Q: What are the two molecules?

A: The target is the large ribosomal subunit protein bL21 from bacteria, perhaps just one domain of it. The binder is a nanobody, a single antibody domain that makes most of its contacts through three loops, CDR1 to CDR3. Residues are numbered straight along each chain, not by an antibody scheme.

Target sequence: MFAVIKTGGKQYRVAPDEVVTVGKIEAEAGQSVTLPVLMLGGDNPKAGAPLVDGASVTVEVVKHTRGDKVIAFKKRRRQNSRRKIGHRQDFTVVRVTSITGA

Starting binder: QVQLVESGGGLVQAGGSLRLSCAASGFTDPIDIMYWYRQAPGKEREWVAAIFIGDGATEYADSVKGRFTISRDNAKNTVYLQMNSLKPEDTAVYYCYVFQDDDYWGQGTQVTVSA

Nothing here is a laboratory measurement: the structures and the binding outcomes alike are computed.

Q: What does the site look like, and how does the starting binder sit on it?

A: The target offers strands carrying Val4, Lys6, Lys10, Gln11, Arg13, Leu38 and Met39, flanked by Phe2, Gly8, Gly9 and a loop from Asp43 to Pro50. It is a greasy surface dotted with positive charge. In the starting model, binder Asp55 pairs with target Arg13 and binder Asp103 with target Lys6. Binder Phe52 and Trp47 cover greasy patches, and Phe99 lies along Lys6 to Gln11.

Q: The first step makes three edits: phenylalanine in place of Tyr35 (CDR1), glycine in place of Asp55 (CDR2) and arginine in place of Tyr97 (CDR3). What happens?

A: Together they are predicted to be very harmful, so the baseline stays as it was. Tyr35 hydrogen-bonds to target Gln11 and touches Met39; Phe35 touches only Ala47. Gly55 loses the salt bridge to Arg13, while Arg97 keeps contact with Pro50 and adds hydrogen bonds to the backbone of Gly48 and Pro50. The likeliest reason is lost polar and charged pairing, though the step can't say which edit matters most.

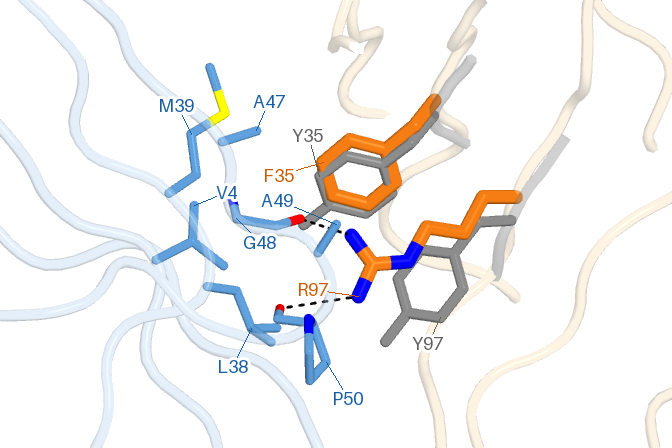
Phenylalanine in place of Tyr35 and arginine in place of Tyr97, near target Val4, Leu38, Met39, Ala47, Gly48, Ala49 and Pro50; old side chains are gray, new ones orange and target residues blue. Here and below, any dashes link polar atoms that lie close in one sampled model; the description keeps to bonds found in a majority of the models.

Q: Next, alanine in place of Ile33 (CDR1), serine in place of Ala57 (CDR2) and aspartate in place of Gln100 (CDR3)?

A: This set is predicted to bind more weakly, and the baseline is unchanged. Ile33 rests on target Val4 and Gln11, whereas Ala33 makes only marginal contact with Gln11. Ser57 gains a hydrogen bond to Arg13, and residue 100 stays at the edge of Gly9 either way. The smaller side chain at 33 probably leaves greasy surface uncovered, but the three edits aren't separated.

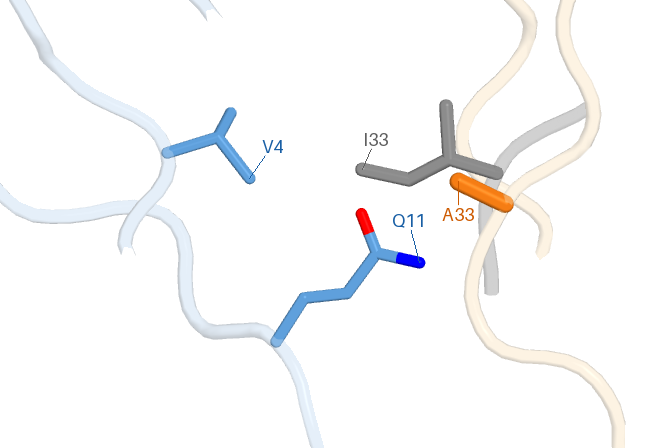
Alanine in place of Ile33, near target Val4 and Gln11.

Q: What about aspartate in place of Tyr35, with proline in place of Asp101 in CDR3?

A: The pair is predicted to be very harmful and isn't kept. The model of the edited complex is too uncertain to read contacts from. In the baseline, Tyr35 bonds to Gln11 and touches Met39, and the backbone of Asp101 bonds to the backbone of Gly9. A charged aspartate is a poor match for greasy Met39, which may be part of the cause.

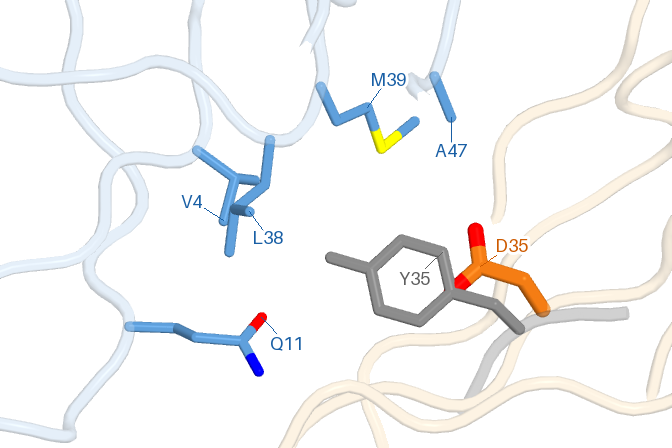
Aspartate in place of Tyr35, near target Val4, Gln11, Leu38, Met39 and Ala47.

Q: Three CDR3 edits now: tyrosine in place of Phe99, lysine in place of Asp101 and methionine in place of Asp103?

A: As a set they are predicted to be harmless, with affinity about level, so the baseline doesn't move. Tyr99 keeps its backbone bond to Gln11 and its contact with Lys6, and swaps its other neighbors for Leu38 and Pro50. Lys101 loses the backbone bond to Gly9. Met103 gives up the salt bridge to Lys6 but settles against Ala49 and Pro50. Greasy contact may be making up for lost charge pairing.

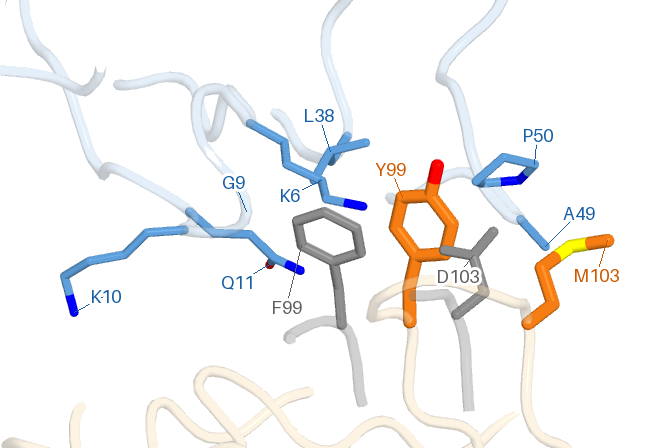
Tyrosine in place of Phe99 and methionine in place of Asp103, near target Lys6, Gly9, Lys10, Gln11, Leu38, Ala49 and Pro50.

Q: And a single edit in CDR2, tryptophan in place of Phe52?

A: Predicted affinity is about the same, and the baseline keeps Phe52. Both side chains touch target Phe2, Val4, Arg13 and Met39. One large aromatic replaces another, which probably explains the small effect.

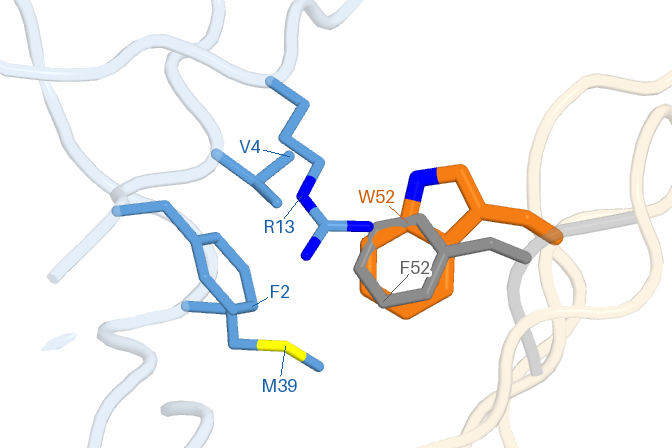
Tryptophan in place of Phe52, near target Phe2, Val4, Arg13 and Met39.

Q: Another single edit: threonine in place of Phe99?

A: This one is predicted to be helpful, and Thr99 joins the baseline. Phe99 spreads over Lys6, Gly9, Lys10 and Gln11. Thr99 covers less, but its side chain hydrogen-bonds to Lys6, its backbone still bonds to Gln11, and it touches Leu38. Nearby, Asp32 now bonds to the backbone of Gln11, and the backbone of Gln100 bonds to Lys6. A small polar side chain probably suits this lysine-edged spot better than a bulky greasy one.

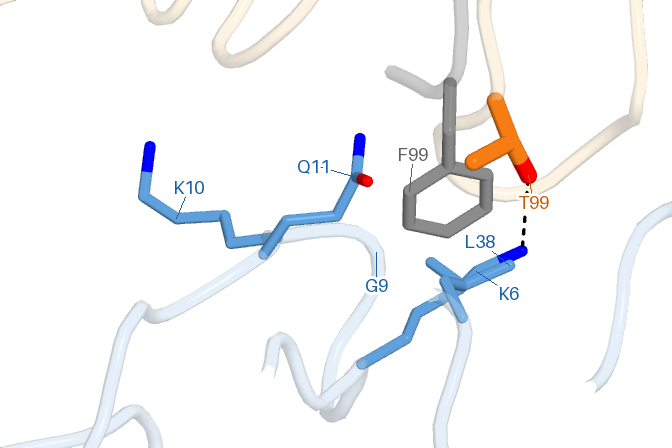
Threonine in place of Phe99, near target Lys6, Gly9, Lys10, Gln11 and Leu38.

Q: On the Thr99 baseline, how do isoleucine in place of Tyr35, histidine in place of Phe52 and glutamate in place of Asp55 do?

A: Together they are predicted to be very harmful, and none is carried forward. The edited model isn't reliable enough to show new contacts. At stake are Tyr35's bond to Gln11, Phe52's cover over Phe2, Val4 and Arg13, and Asp55's salt bridge to Arg13. Glu55 keeps the negative charge, so charge alone doesn't explain the loss, and the blame can't be divided.

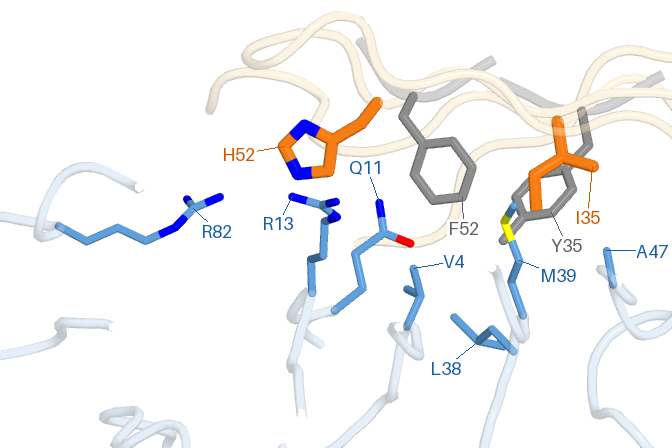
Histidine in place of Phe52 and isoleucine in place of Tyr35, near target Val4, Gln11, Arg13, Leu38, Met39, Ala47 and Arg82.

Q: Next, arginine in place of Asp32 in CDR1, together with tryptophan in place of Phe52?

A: The pair is predicted to bind much more weakly, so the baseline holds. In it, Asp32 forms a salt bridge with target Lys10 and bonds to the backbone of Gln11; Arg32 is left with a marginal touch on Gln11. Trp52 keeps the contacts of Phe52. Swapping a negative charge for a positive one beside a lysine is a plausible cause.

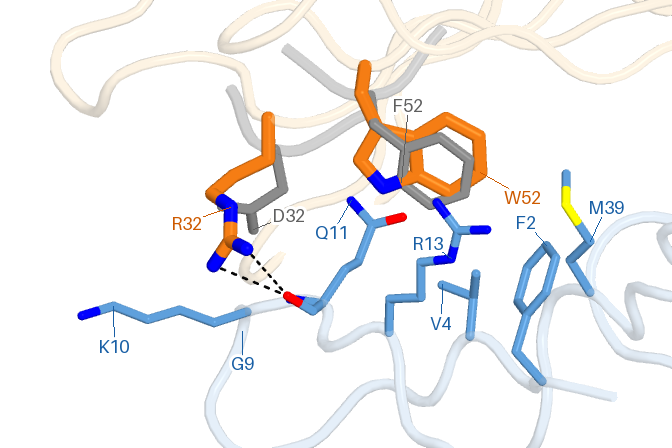
Tryptophan in place of Phe52 and arginine in place of Asp32, near target Phe2, Val4, Gly9, Lys10, Gln11, Arg13 and Met39.

Q: Does arginine in place of Asp32 fare differently alongside aspartate in place of Ala57?

A: This pair too is predicted to be harmful, and the baseline remains. Arg32 lies against Lys10 without the salt bridge or the bond to Gln11. Asp57 gains a salt bridge with Arg13, where Ala57 makes almost no contact. That new charge pair apparently doesn't repay what is lost elsewhere.

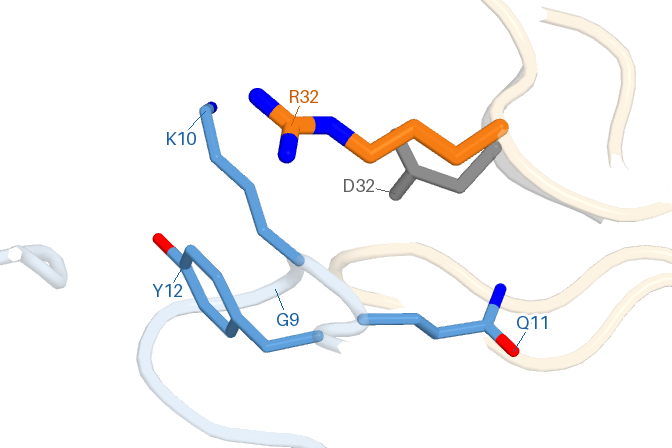
Arginine in place of Asp32, near target Gly9, Lys10, Gln11 and Tyr12.

Q: What of glutamate in place of Asp32, asparagine in place of Asp55 and serine in place of Tyr97?

A: Predicted affinity is much lower, and all three are dropped. No trustworthy set of new contacts emerges. The baseline residues pair with Lys10, pair with Arg13 and cover Pro50, respectively. Asn55 has no charge to offer Arg13, and Ser97 is far smaller than tyrosine; either could contribute.

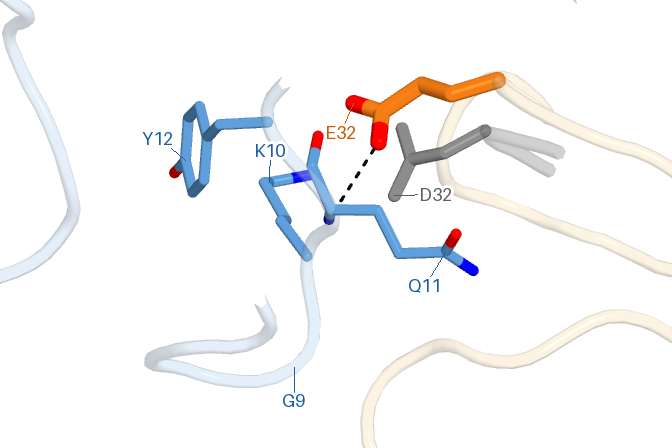
Glutamate in place of Asp32, near target Gly9, Lys10, Gln11 and Tyr12.

Q: And asparagine in place of Tyr35, threonine in place of Tyr97 and glutamate in place of Asp103?

A: These edits are predicted to be very harmful as a group, leaving the baseline alone. Again the modelled interface is too unsure to interpret. Two aromatic side chains give way to smaller polar ones, a likely loss of cover over Met39 and Pro50. Asp103 is only marginally in contact with Lys6 in this baseline, so its part is unclear.

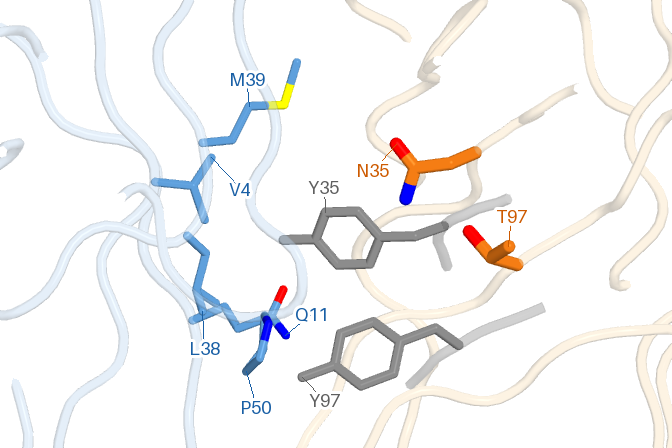
Asparagine in place of Tyr35 and threonine in place of Tyr97, near target Val4, Gln11, Leu38, Met39 and Pro50.

Q: Now arginine in place of Asp32 as the only edit?

A: On its own it is predicted to bind more weakly, and Asp32 stays in the baseline. Arg32 still bonds to the backbone of Gln11 but loses the salt bridge to Lys10, and Thr99 loses touch with Leu38. The missing opposite charge is the simplest explanation.

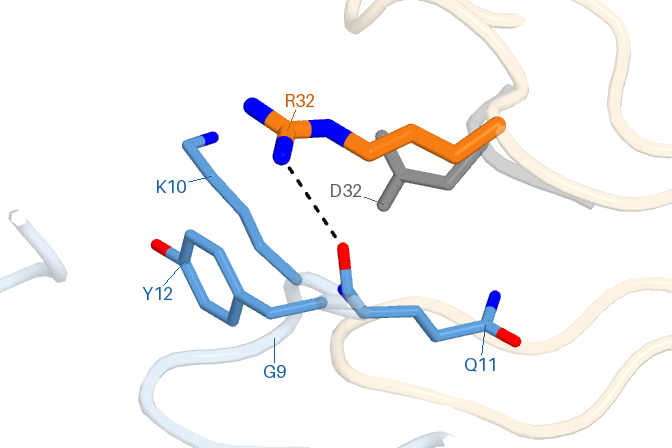
Arginine in place of Asp32 as a single edit, near target Gly9, Lys10, Gln11 and Tyr12.

Q: Suppose proline goes in place of both Ile33 and Ala57?

A: The two prolines are predicted to be very harmful, and neither is retained. Pro33 still touches Val4 and Gln11, and Pro57 even gains contact with Phe2 and Arg13. Yet Asp32 loses its hold on Gln11, and Asp55 its salt bridge to Arg13. Proline's stiffness may disturb the neighboring residues, though the step can't say which proline is responsible.

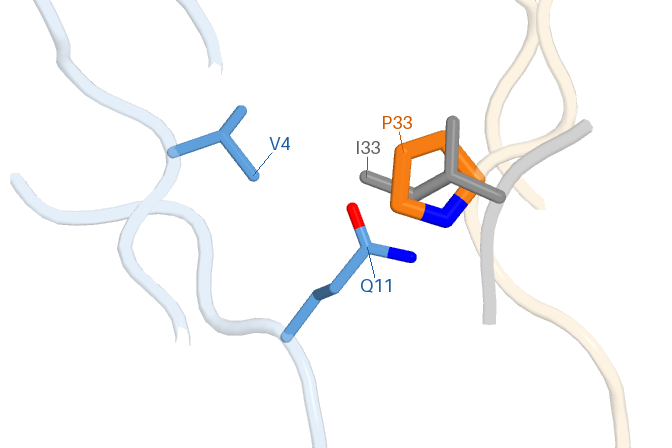
Proline in place of Ile33, near target Val4 and Gln11.

Q: Next come tryptophan in place of Phe52, histidine in place of Glu59 at the end of CDR2, and leucine in place of Asp101?

A: The trio is predicted to be helpful, and all three edits enter the baseline. Trp52 touches Val4, Gln11, Tyr12 and Arg13, a wider spread along the strand than Phe52 has. His59 keeps Glu59's contacts with Phe2 and Met39. Leu101 rests on Gly9, where Asp101 makes only marginal contact. Removing two negative charges while adding aromatic and greasy surface may suit the site, but no single edit can take the credit.

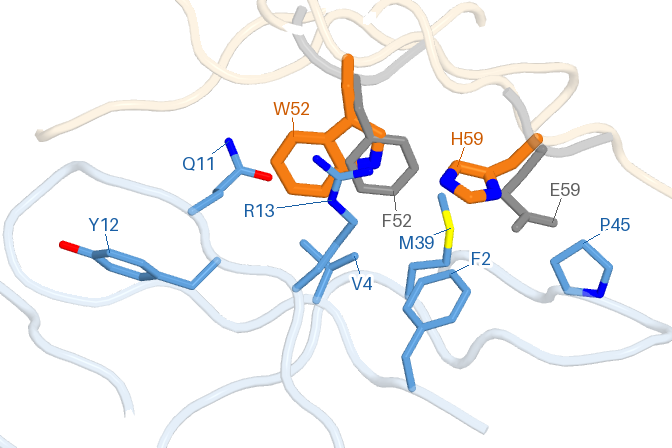
Tryptophan in place of Phe52 and histidine in place of Glu59, near target Phe2, Val4, Gln11, Tyr12, Arg13, Met39 and Pro45.

Q: From there, what do alanine in place of His59 and alanine in place of Asp103 do?

A: They are predicted to bind much more weakly as a pair, so His59 and Asp103 remain. Ala59 barely reaches Met39 and leaves Phe2 uncovered. Ala103 cannot form the salt bridge that Asp103 makes with Lys6. Both changes remove side-chain contact, and their shares can't be told apart.

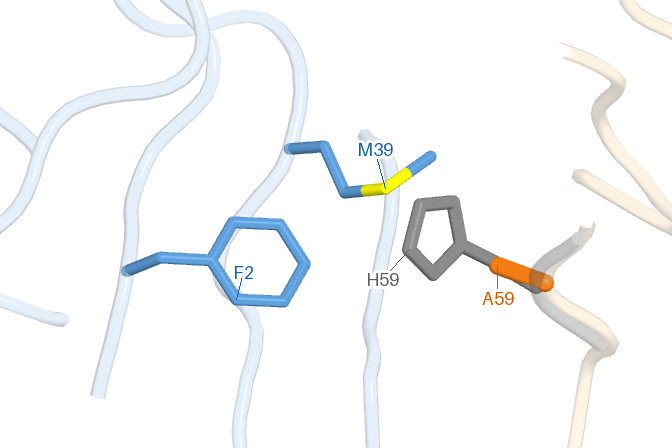
Alanine in place of His59, near target Phe2 and Met39.

Q: What if arginine in place of Asp32 is combined with tryptophan in place of Tyr35?

A: This combination is predicted to bind more tightly, and both edits are carried forward. Trp35 gives up the bond to Gln11 but covers Leu38, Met39 and Ala47, where Tyr35 touches only Leu38. Arg32 bonds to the backbone of Gln11 and lies on Lys10 and Tyr12, despite the like charge of Lys10. In this baseline Asp32 has no salt bridge to lose. The larger aromatic at 35 is a reasonable source of the gain, but that edit isn't tested alone.

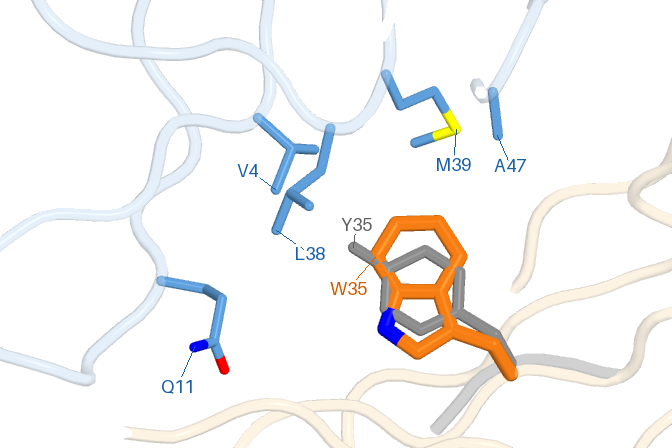
Tryptophan in place of Tyr35, near target Val4, Gln11, Leu38, Met39 and Ala47.

Q: And isoleucine in place of Tyr97, by itself?

A: It is predicted to be harmful, and Tyr97 stays. Tyr97 covers Pro50; Ile97 has no steady contact with the target. Thr99 also loses its bond to Lys6. The smaller, non-aromatic side chain probably can't cover the proline as well.

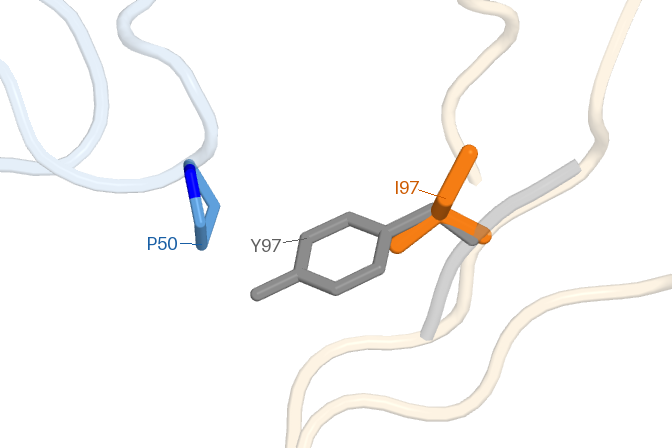
Isoleucine in place of Tyr97, near target Pro50.

Q: What about tyrosine in place of Arg32, asparagine in place of Ile33 and tyrosine in place of Trp52?

A: Predicted affinity falls a long way, and the baseline is untouched. The new contacts can't be read with confidence. The baseline has Arg32 on Lys10 and Tyr12, Ile33 on Gln11, and Trp52 across Val4 to Arg13. Polar Asn33 is a poor substitute for greasy Ile33, but the three effects can't be separated.

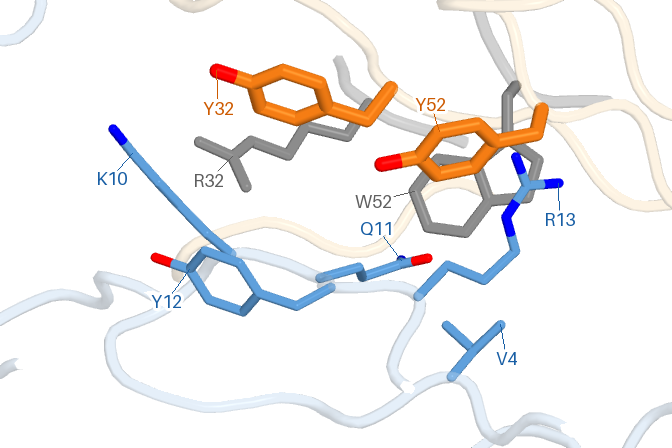
Tyrosine in place of Trp52 and tyrosine in place of Arg32, near target Val4, Lys10, Gln11, Tyr12 and Arg13.

Q: Where does that leave the design?

A: The overall best is the baseline carrying Arg32, Trp35, Trp52, His59, Thr99 and Leu101. It is predicted to bind far more tightly than the starting binder, through a confidently modelled interface.

Final binder: QVQLVESGGGLVQAGGSLRLSCAASGFTDPIRIMWWYRQAPGKEREWVAAIWIGDGATHYADSVKGRFTISRDNAKNTVYLQMNSLKPEDTAVYYCYVTQLDDYWGQGTQVTVSA

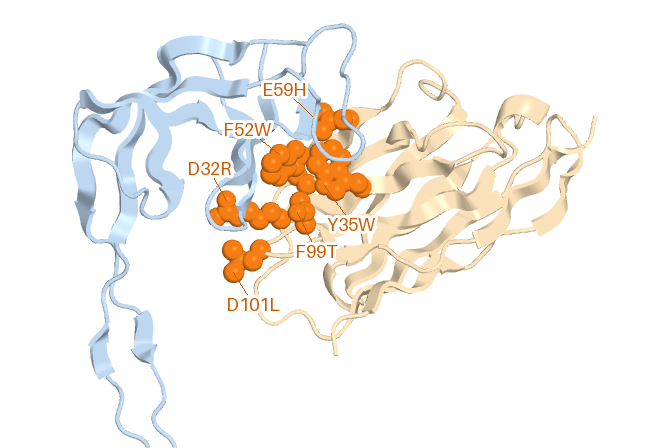
The whole final complex, with the target pale blue, the binder pale orange and the side chains that differ from the start shown as orange spheres.

Q: What does this target seem to want from a binder?

A: The predictions favor broad aromatic cover on the greasy strands, with polar or acidic partners at selected basic residues. Position 52 suits phenylalanine or tryptophan. Position 35 favors a large aromatic that covers Leu38 and Met39; aspartate, isoleucine and asparagine there appear only in harmful sets. Tyrosine at 97 should stay over Pro50, since isoleucine alone is predicted to hurt.

At 99, small, polar threonine is favored beside Lys6. Asp55 is worth keeping for Arg13: glycine, glutamate and asparagine all occur in very harmful sets, though never alone. Asp103 pairs with Lys6, but methionine is tolerated in one combination. Isoleucine at 33 looks safer than alanine, proline or asparagine, again with other edits present.

Position 32 depends on its surroundings: arginine hurts when aspartate holds Lys10, yet belongs to a helpful pair later. Histidine at 59 and leucine at 101 come from a helpful set, so their separate value is unknown. Above all, the predictions advise against shrinking the aromatics, stiffening the loops with proline, or giving up an acid's salt bridge without new contact to replace it.